Designing a minibinder against a Lachnospiraceae cyclophilin-like protein

A tryptophan sits in a surface loop of the target, beside a proline and near several tyrosines and acidic residues. The target is a cyclophilin-like domain-containing protein from Lachnospiraceae, and the binder is a 64-residue helical miniprotein. Nothing here is measured in a laboratory: every structure is computed, and every effect is judged from a model's assessment of the interface.

Target sequence: MKKLTCFFLAVLMSVPLSGCSSPAQKSEDSAGSYNDAASDTADPAANKDNVRRISVRGSDGQSIVFRLNDSSAAESLYHQLPLTVQVENYSDNEKIFYPPEELDTGGTPLAEGPAGLLAYYEPWKDVVMFYDRCDGAAGLYKLGDVISGADEIERLDGEIRIESESERKDKDE

Starting binder: QSLAEELKEIFDEIIKIQQEILKTFKEIVEKTGSEELEKIYKELMKIFRKISIEMYKILGELEQ

Modelled complex:
């Protein structure tokens, strides 16, 4: 039953985001969504499919890469990079950090999923890297998923560095 | 301004206070190196986040 409930929640979230806002100003506009200029990090690299990636490096040499989705919140995070921030553990499944600026969650799907999920908890304004399952919550928005280094998330501690992966270096070895 | 908007402003202020308390407590833990205070800090963090989750659940219900 829990799976069905989560499935319905995901569908509901998608539908309202697209249908309900149609007449409303979708950009909620304020300034929140102007990422045009900072495309930088936006090297097409995101890769072959224009998907953006970020790397997280821990002070003990951990190296984790996440693939961002194309939501406004993910884009907001991307344009603040690079960052050097403190990570803290929360509960038995989360490593969190606070970006210096809030993310724009308009049009961003709610988060739920397995270890390696990258999310933003809007009420506290922290980004979350999950190292065990996330069951979802109101105000918890999905930013992306891990591509490599999932098993290193739980060992992150202290200061971490977060950078955009500006190109596909993996290609040129 | 609607009741939900007024309540959201109150909840956001409560969360701001929670964050200030957590920041101050963390600074004390770092200054003292106290393992006992660190345990309290971790428990406060759990309690505050759970309260925040419940507050936002209430906001979602009011917007129906």
């Amino acid at each position: 039953m829990k799976k069905l409930t989560c499935f319905f929640l995901a569908v509901l979230m998608s539908v309202p985001l697209s249908g309900c806002s149609s007449p409303a100003q979708k950009s909620e506009d304020s300034a929140g969504s102007y990422n045009d200029a900072a495309s930088d990090t936006a090297d097409p690299a995101a890769n072959k499919d224009n998907v953006r990636r970020i790397s997280v490096r821990g002070s003990d040499g951990q190296s984790i890469v996440f693939r961002l989705n194309d939501s406004s919140a993910a884009e907001s995070l991307y344009h603040q990079l690079p960052l050097t921030v403190q990570v803290e553990n929360y509960s038995d499944n989360e490593k969190i950090f606070y970006p210096p600026e809030e993310l724009d969650t308009g049009g961003t799907p709610l988060a739920e999923g397995p270890a390696g999920l990258l999310a933003y908890y809007e009420p506290w304004k922290d980004v979350v890297m999950f190292y065990d399952r996330c069951d979802g919550a109101a105000g918890l928005y999905k930013l992306g998923d891990v591509i490599s280094g999932a098993d290193e998330i739980e060992r992150l501690d202290g200061e971490i560095r977060i950078e955009s992966e500006s190109e596909r270096k993996d290609k040129d070895e | 301004q609607s009741l939900a908007e007024e309540l959201k402003e109150i909840f956001d202020e409560i969360i701001k206070i929670q964050q200030e308390i957590l920041k101050t407590f963390k600074e004390i833990v770092e200054k003292t190196g106290s393992e006992e205070l660190e345990k309290i800090y971790k428990e406060l963090m759990k309690i505050f986040r759970k309260i925040s989750i419940e507050m936002y659940k209430i906001l979602g219900e009011l917007e129906q």

In the starting model, binder helix 1 lies against the target's P123 and W124, while helix 2 spans this loop and the strand residues E88, Y90 and Y121. Each step mutates the parent sequence, meaning the best design so far, and is compared with it.

Step 1. The mutation is Q to R at position 19, where the helix 1 glutamine rests on the target's W124. The result is a predicted loss. The binder shifts, and the arginine lies against target Y98 instead, suggesting that a long, charged side chain is a poorer partner for the tryptophan.

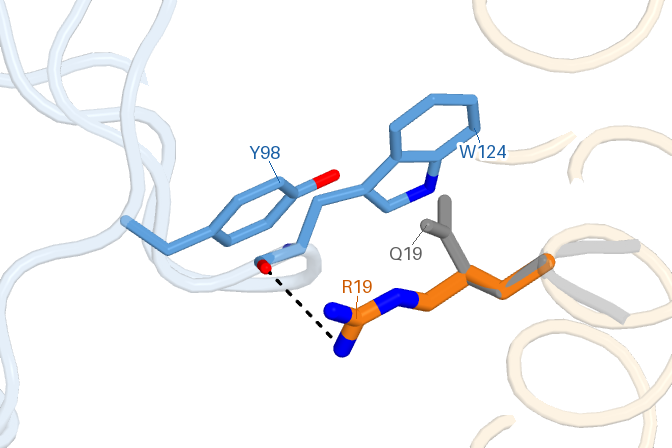
Q to R at position 19 near target Y98 and W124, with the old side chain gray, the new one orange and target residues blue. Here and below, any dashes link polar atoms that lie close in one sampled model; the text goes by what most predictions agree on, which may be fewer bonds.

Step 2. M to I at position 45 replaces a helix 2 methionine that touches target E88, I96 and W124. This variant is expected to be a much weaker binder, and the model cannot place it confidently. Isoleucine branches close to the backbone and may lack the reach and flexibility needed here.

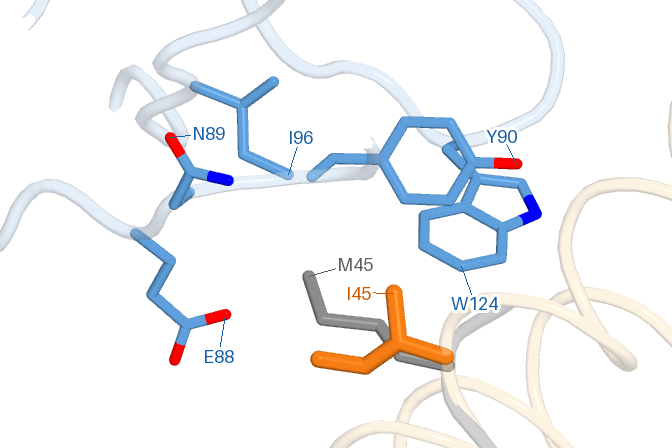
M to I at position 45, laid onto the parent's pose near target E88, I96 and W124.

Step 3. Two mutations come together: K to H at position 46 and I to N at position 53. The lysine lies on target Y90, and the isoleucine makes a backbone-mediated hydrogen bond with Y121. The pair gives a large predicted gain and becomes the parent sequence. H46 only grazes target Y90 and S91, whereas N53 keeps the existing bond, adds another to Y121 and packs against it. Binder M45 also moves onto Y90. The asparagine's polar amide is a plausible explanation, but neither mutation is tested alone.

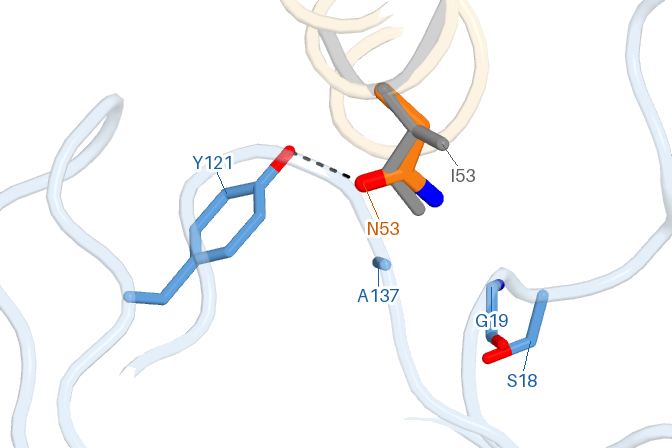
I to N at position 53, with target Y121 and A137.

Step 4. K to Y at position 50 changes a lysine that contacts L17, near the target's N terminus. It is predicted to be neutral and is not kept. The tyrosine meets target V15 instead, apparently trading one peripheral contact for another.

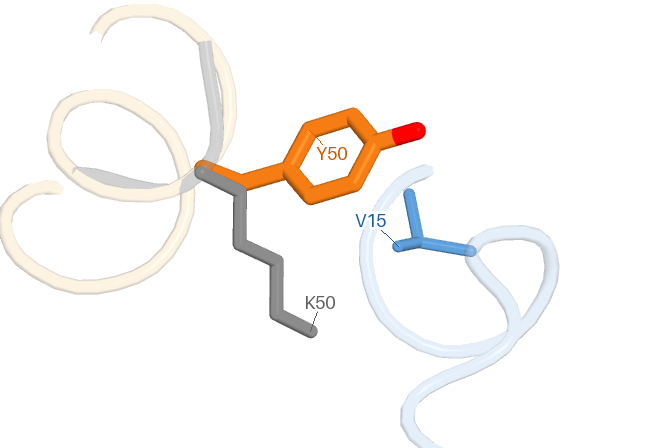
K to Y at position 50, beside target V15.

Step 5. Q to Y at position 19 puts an aromatic ring in place of the glutamine on target W124. A large predicted loss follows, with no reliable pose. Aromatic rings often pair well, but this one may be too bulky and rigid for the space.

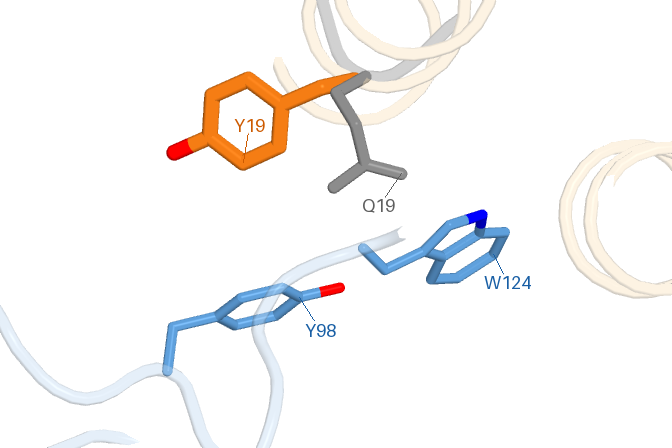
Q to Y at position 19, laid onto the parent's pose near target Y98 and W124.

Step 6. Q to K at position 18 alters a glutamine that only brushes target W124. The mutation is predicted to be strongly deleterious. The lysine now lies on W124, but binder Q19 and L22 lose it, and I15 moves there from P123. Helix 1 appears to slip out of its arrangement, and a new salt bridge from binder K42 to target D92 does not compensate.

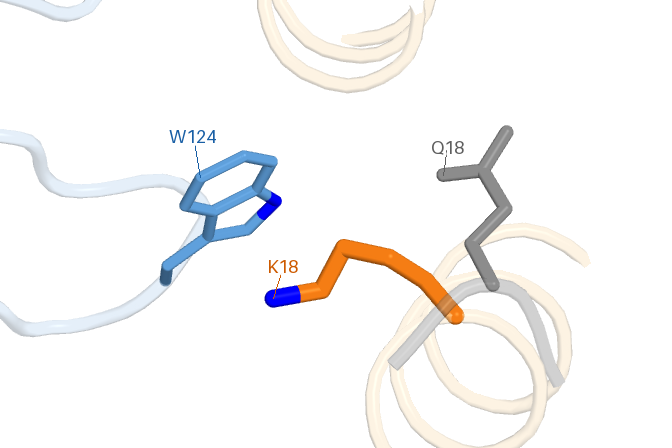
Q to K at position 18, beside target W124.

Step 7. S to A at position 52 removes the hydroxyl from a serine that packs against target Y121 and hydrogen-bonds to W124. The predicted effect is neutral, and the parent sequence stays. Alanine makes only faint contacts, while binder M45 regains target E88 and W124. The hydrogen bond seems dispensable, or is offset by that repacking.

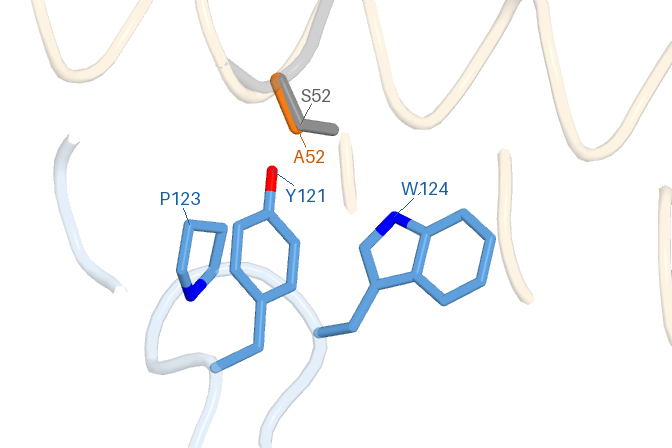
S to A at position 52, with target Y121, P123 and W124.

Step 8. Q to P at position 19 again replaces the glutamine against target W124. The variant is expected to be a far weaker binder. Proline still touches W124, but binder K26 and Y41 lose contacts with target E88. Lacking a backbone NH, proline probably distorts helix 1, with effects well beyond its own position.

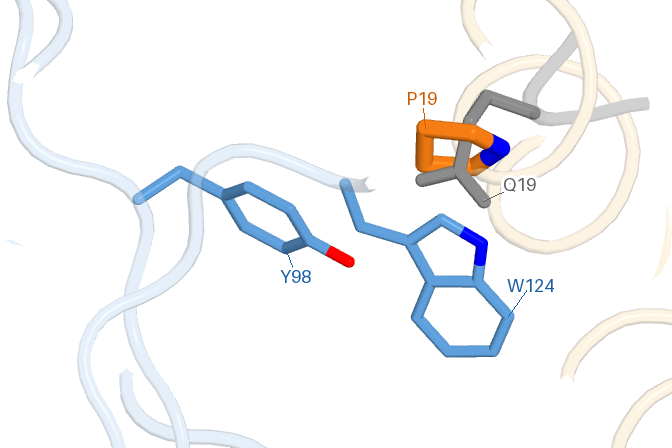
Q to P at position 19, with target Y98 and W124.

Step 9. R to K at position 49 changes the binder's most connected residue. The arginine packs against target Y90, Y121 and W124, forms salt bridges with E94 and D126, and makes a backbone-mediated hydrogen bond with Y121. The mutation is predicted to be deleterious. Lysine keeps all these contacts, so they alone do not explain the result. Arginine's flat guanidinium group may fit better among the rings and bridge the two acids more effectively.

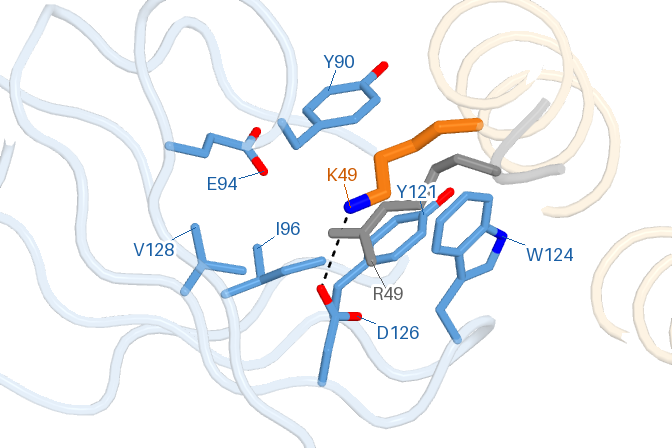
R to K at position 49, among target Y90, E94, Y121, W124 and D126.

Step 10. R to Y at position 49 swaps that same arginine, with its aromatic and acidic partners, for an uncharged ring. This time the predicted loss is large. Tyrosine retains the three aromatic contacts but loses both salt bridges and the hydrogen bond. Packing alone does not appear to satisfy this site.

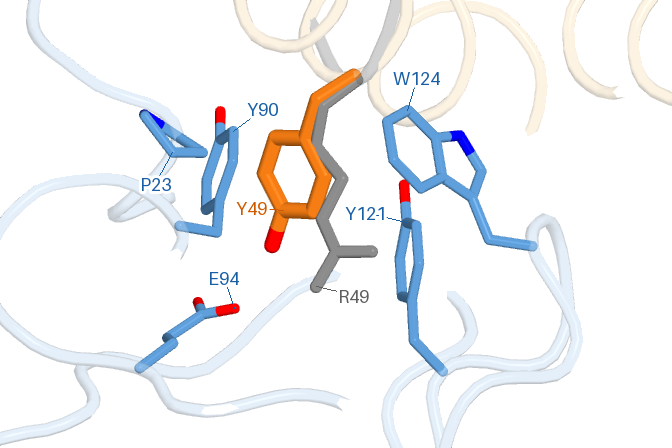
R to Y at position 49, with target Y90, E94, Y121 and W124.

Step 11. R to T at position 49 is combined with S to G at position 52, replacing two residues that both contact target Y121 and W124. Together they are predicted to be strongly deleterious, and no dependable pose emerges. Threonine is short and uncharged, and glycine can loosen a helix, so either could contribute.

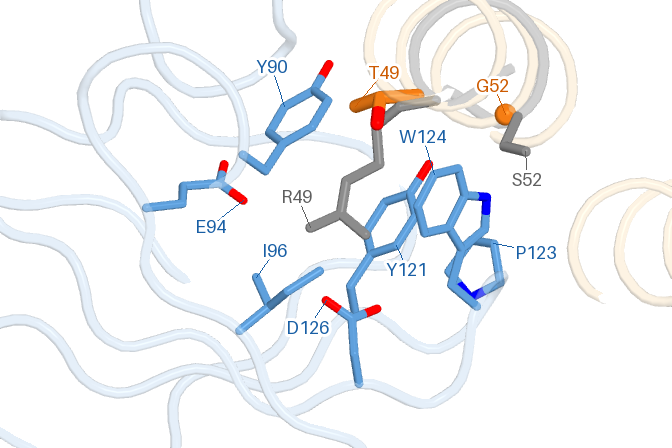
R to T at position 49 and S to G at position 52, laid onto the parent's pose near target E94, Y121, W124 and D126.

Step 12. M to F at position 45 replaces the methionine, which in this parent rests on target Y90. The model predicts a large loss. Phenylalanine touches more of the target, reaching Y90, I96 and W124, but the pose shifts and binder S52 loses its packing on Y121. As with isoleucine, a less adaptable side chain may fit poorly, however many neighbors it meets.

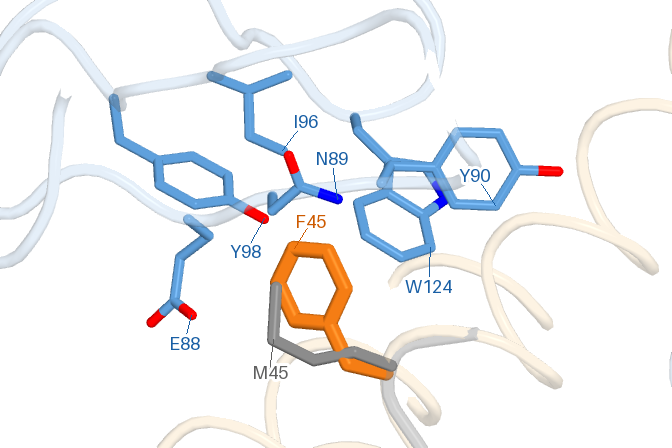
M to F at position 45, with target Y90, I96 and W124.

Step 13. L to N at position 22 accompanies K to Y at position 50. The leucine packs against target W124 and the lysine against target L17. A weaker binder is expected. N22 turns to hydrogen-bond with the backbone of target N89, Y50 stays on L17, and binder K26 and Y41 lose their links to E88. Since the tyrosine alone is neutral in step 4, removing the hydrophobic leucine is the likelier cause.

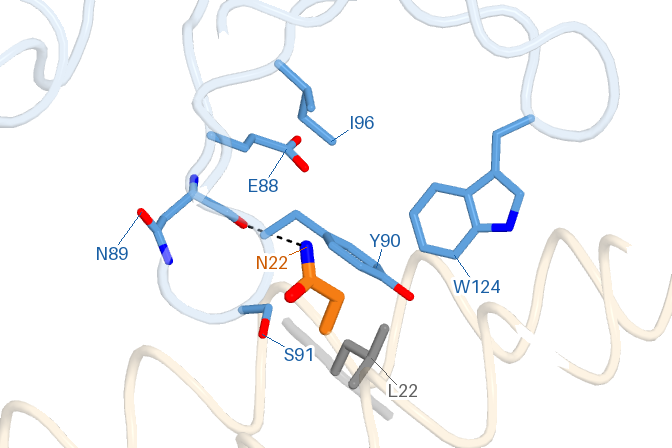
L to N at position 22, with target E88, N89 and W124.

Step 14. S to W at position 52 comes with Y to H at position 56. The serine contacts target Y121 and W124, and the tyrosine lies on P123 and A138. The pair brings a large predicted loss and cannot be docked with confidence. Tryptophan may crowd the loop, and histidine offers less nonpolar surface, but their effects cannot be separated.

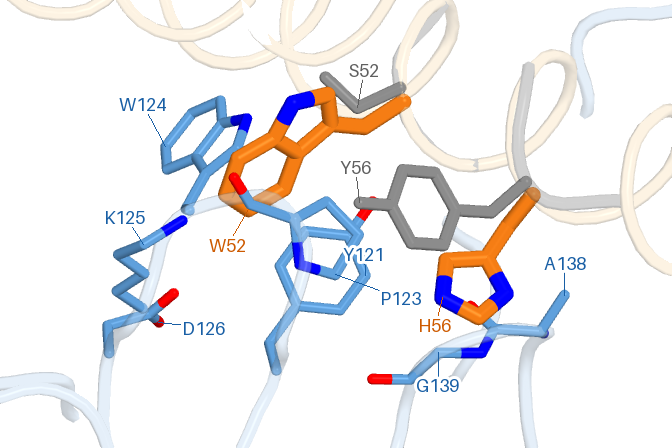
S to W at position 52 and Y to H at position 56, laid onto the parent's pose near target Y121, P123, W124 and A138.

Step 15. Y to R at position 56 changes only the tyrosine over target P123 and A138. It is predicted to be highly deleterious, and the binder's placement becomes uncertain. Aromatic rings pack well against proline, and a flexible, charged chain is probably a poor substitute.

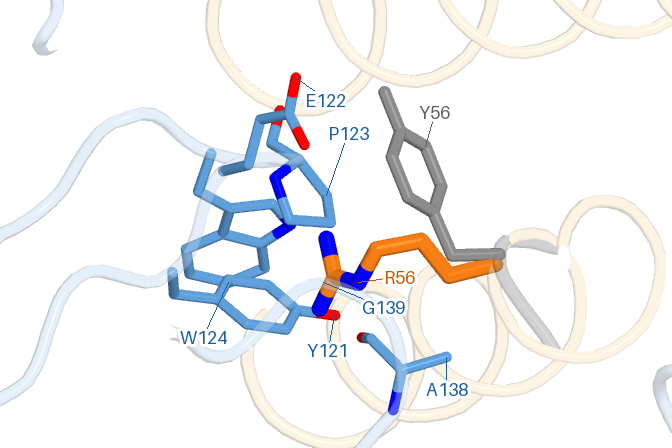
Y to R at position 56, laid onto the parent's pose near target P123 and A138.

Step 16. Q to L at position 19 makes the residue against target W124 nonpolar. The mutation is predicted to be beneficial and joins the parent sequence. Leucine keeps the W124 contact, and binder S52 switches from packing on Y121 to hydrogen-bonding with it. Unlike arginine, tyrosine or proline, leucine is at once hydrophobic, moderate in size and favorable in a helix, which likely suits this spot.

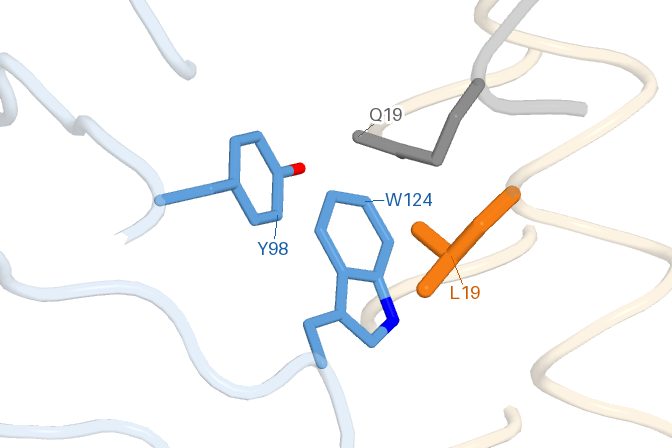
Q to L at position 19, with target Y98 and W124.

Step 17. R to W at position 49 is paired with K to L at position 57. The arginine links the target's aromatic cluster with E94 and D126, while the lysine just grazes A138. The variant is expected to be a much weaker binder. W49 covers the aromatic residues and A137, and L57 settles on A138, but both salt bridges vanish. That echoes step 10, although the leucine's share is unknown.

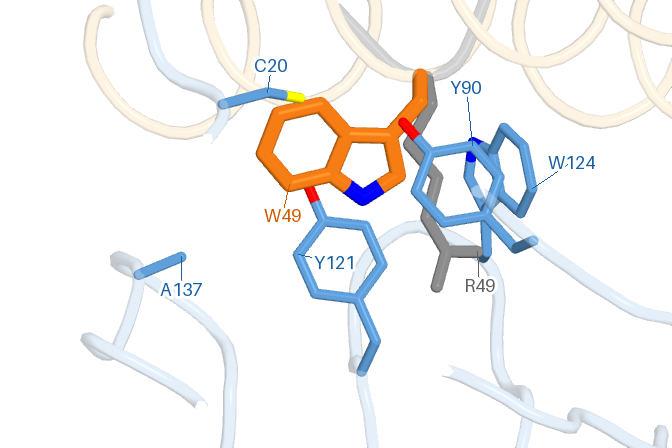
R to W at position 49, with target Y90, Y121, W124 and A137.

Step 18. I to L at position 40 alters a helix 2 residue with no consistent target contact. The outcome is a large predicted loss. Leucine makes no steady contact either, yet binder Y41 loses its hydrogen bond to target E88 and binder Y56 leaves A138. Altered packing within the binder could be responsible, but the contacts do not establish a cause.

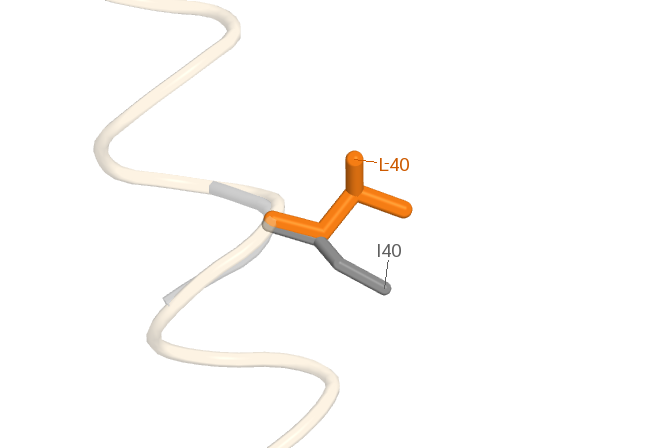
I to L at position 40, with no target residue close enough to be drawn.

Step 19. I to T at position 21 comes with I to V at position 40. The first isoleucine touches target F7 and F8, and the second has no steady partner on the target. The pair is predicted to be neutral and is not carried forward. Neither new residue holds a target contact, suggesting that the two phenylalanines contribute little. Valine keeps isoleucine's branching near the backbone, which may be why it is tolerated here when leucine alone is not.

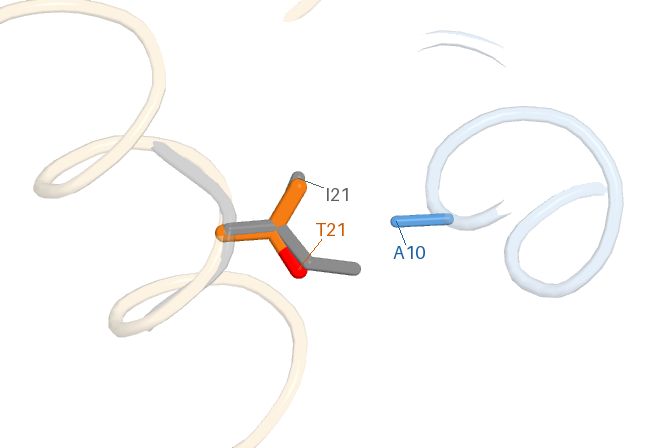
I to T at position 21, near target A10.

The best design overall comes from step 16 and carries Q to L at position 19, K to H at position 46 and I to N at position 53. Its interface is modelled with confidence, and it is expected to be a much stronger binder than the starting design.

Final binder: QSLAEELKEIFDEIIKIQLEILKTFKEIVEKTGSEELEKIYKELMHIFRKISNEMYKILGELEQ

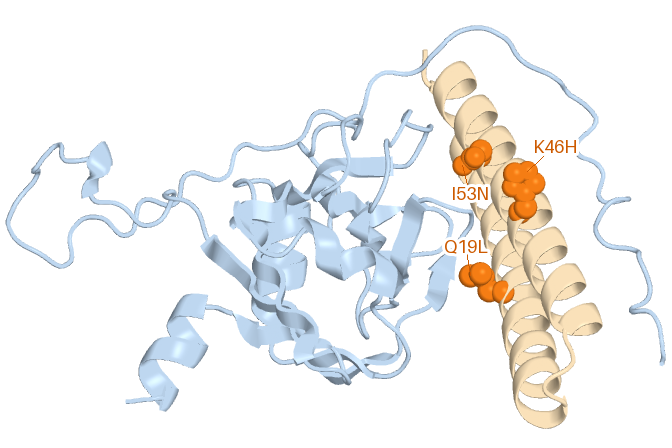
The final complex, with the target pale blue, the binder pale orange and the side chains that differ from the start as orange spheres.

The predictions favor a binder that surrounds the target's W124 with nonpolar side chains and supplies a positive charge to the acids nearby. On helix 1, that means leucine at positions 19 and 22, with I15 against target P123. On helix 2, arginine at position 49 meets target Y90, Y121, W124, E94 and D126, and even lysine falls short. Position 45 favors flexible methionine, position 52 accepts a small serine or alanine, and position 56 favors tyrosine over target P123. Asparagine at position 53 bonds to target Y121, though its predicted benefit is seen only alongside histidine at position 46. Binder K26 and Y41 hold target E88 at the edge of the site.

The predictions disfavor arginine, tyrosine or proline at position 19, lysine at 18, a polar residue at 22, leucine at 40, isoleucine or phenylalanine at 45, uncharged residues at 49 and arginine at 56. Extra contacts appear to be worth little when they displace those already made around the target's tryptophan loop and E88.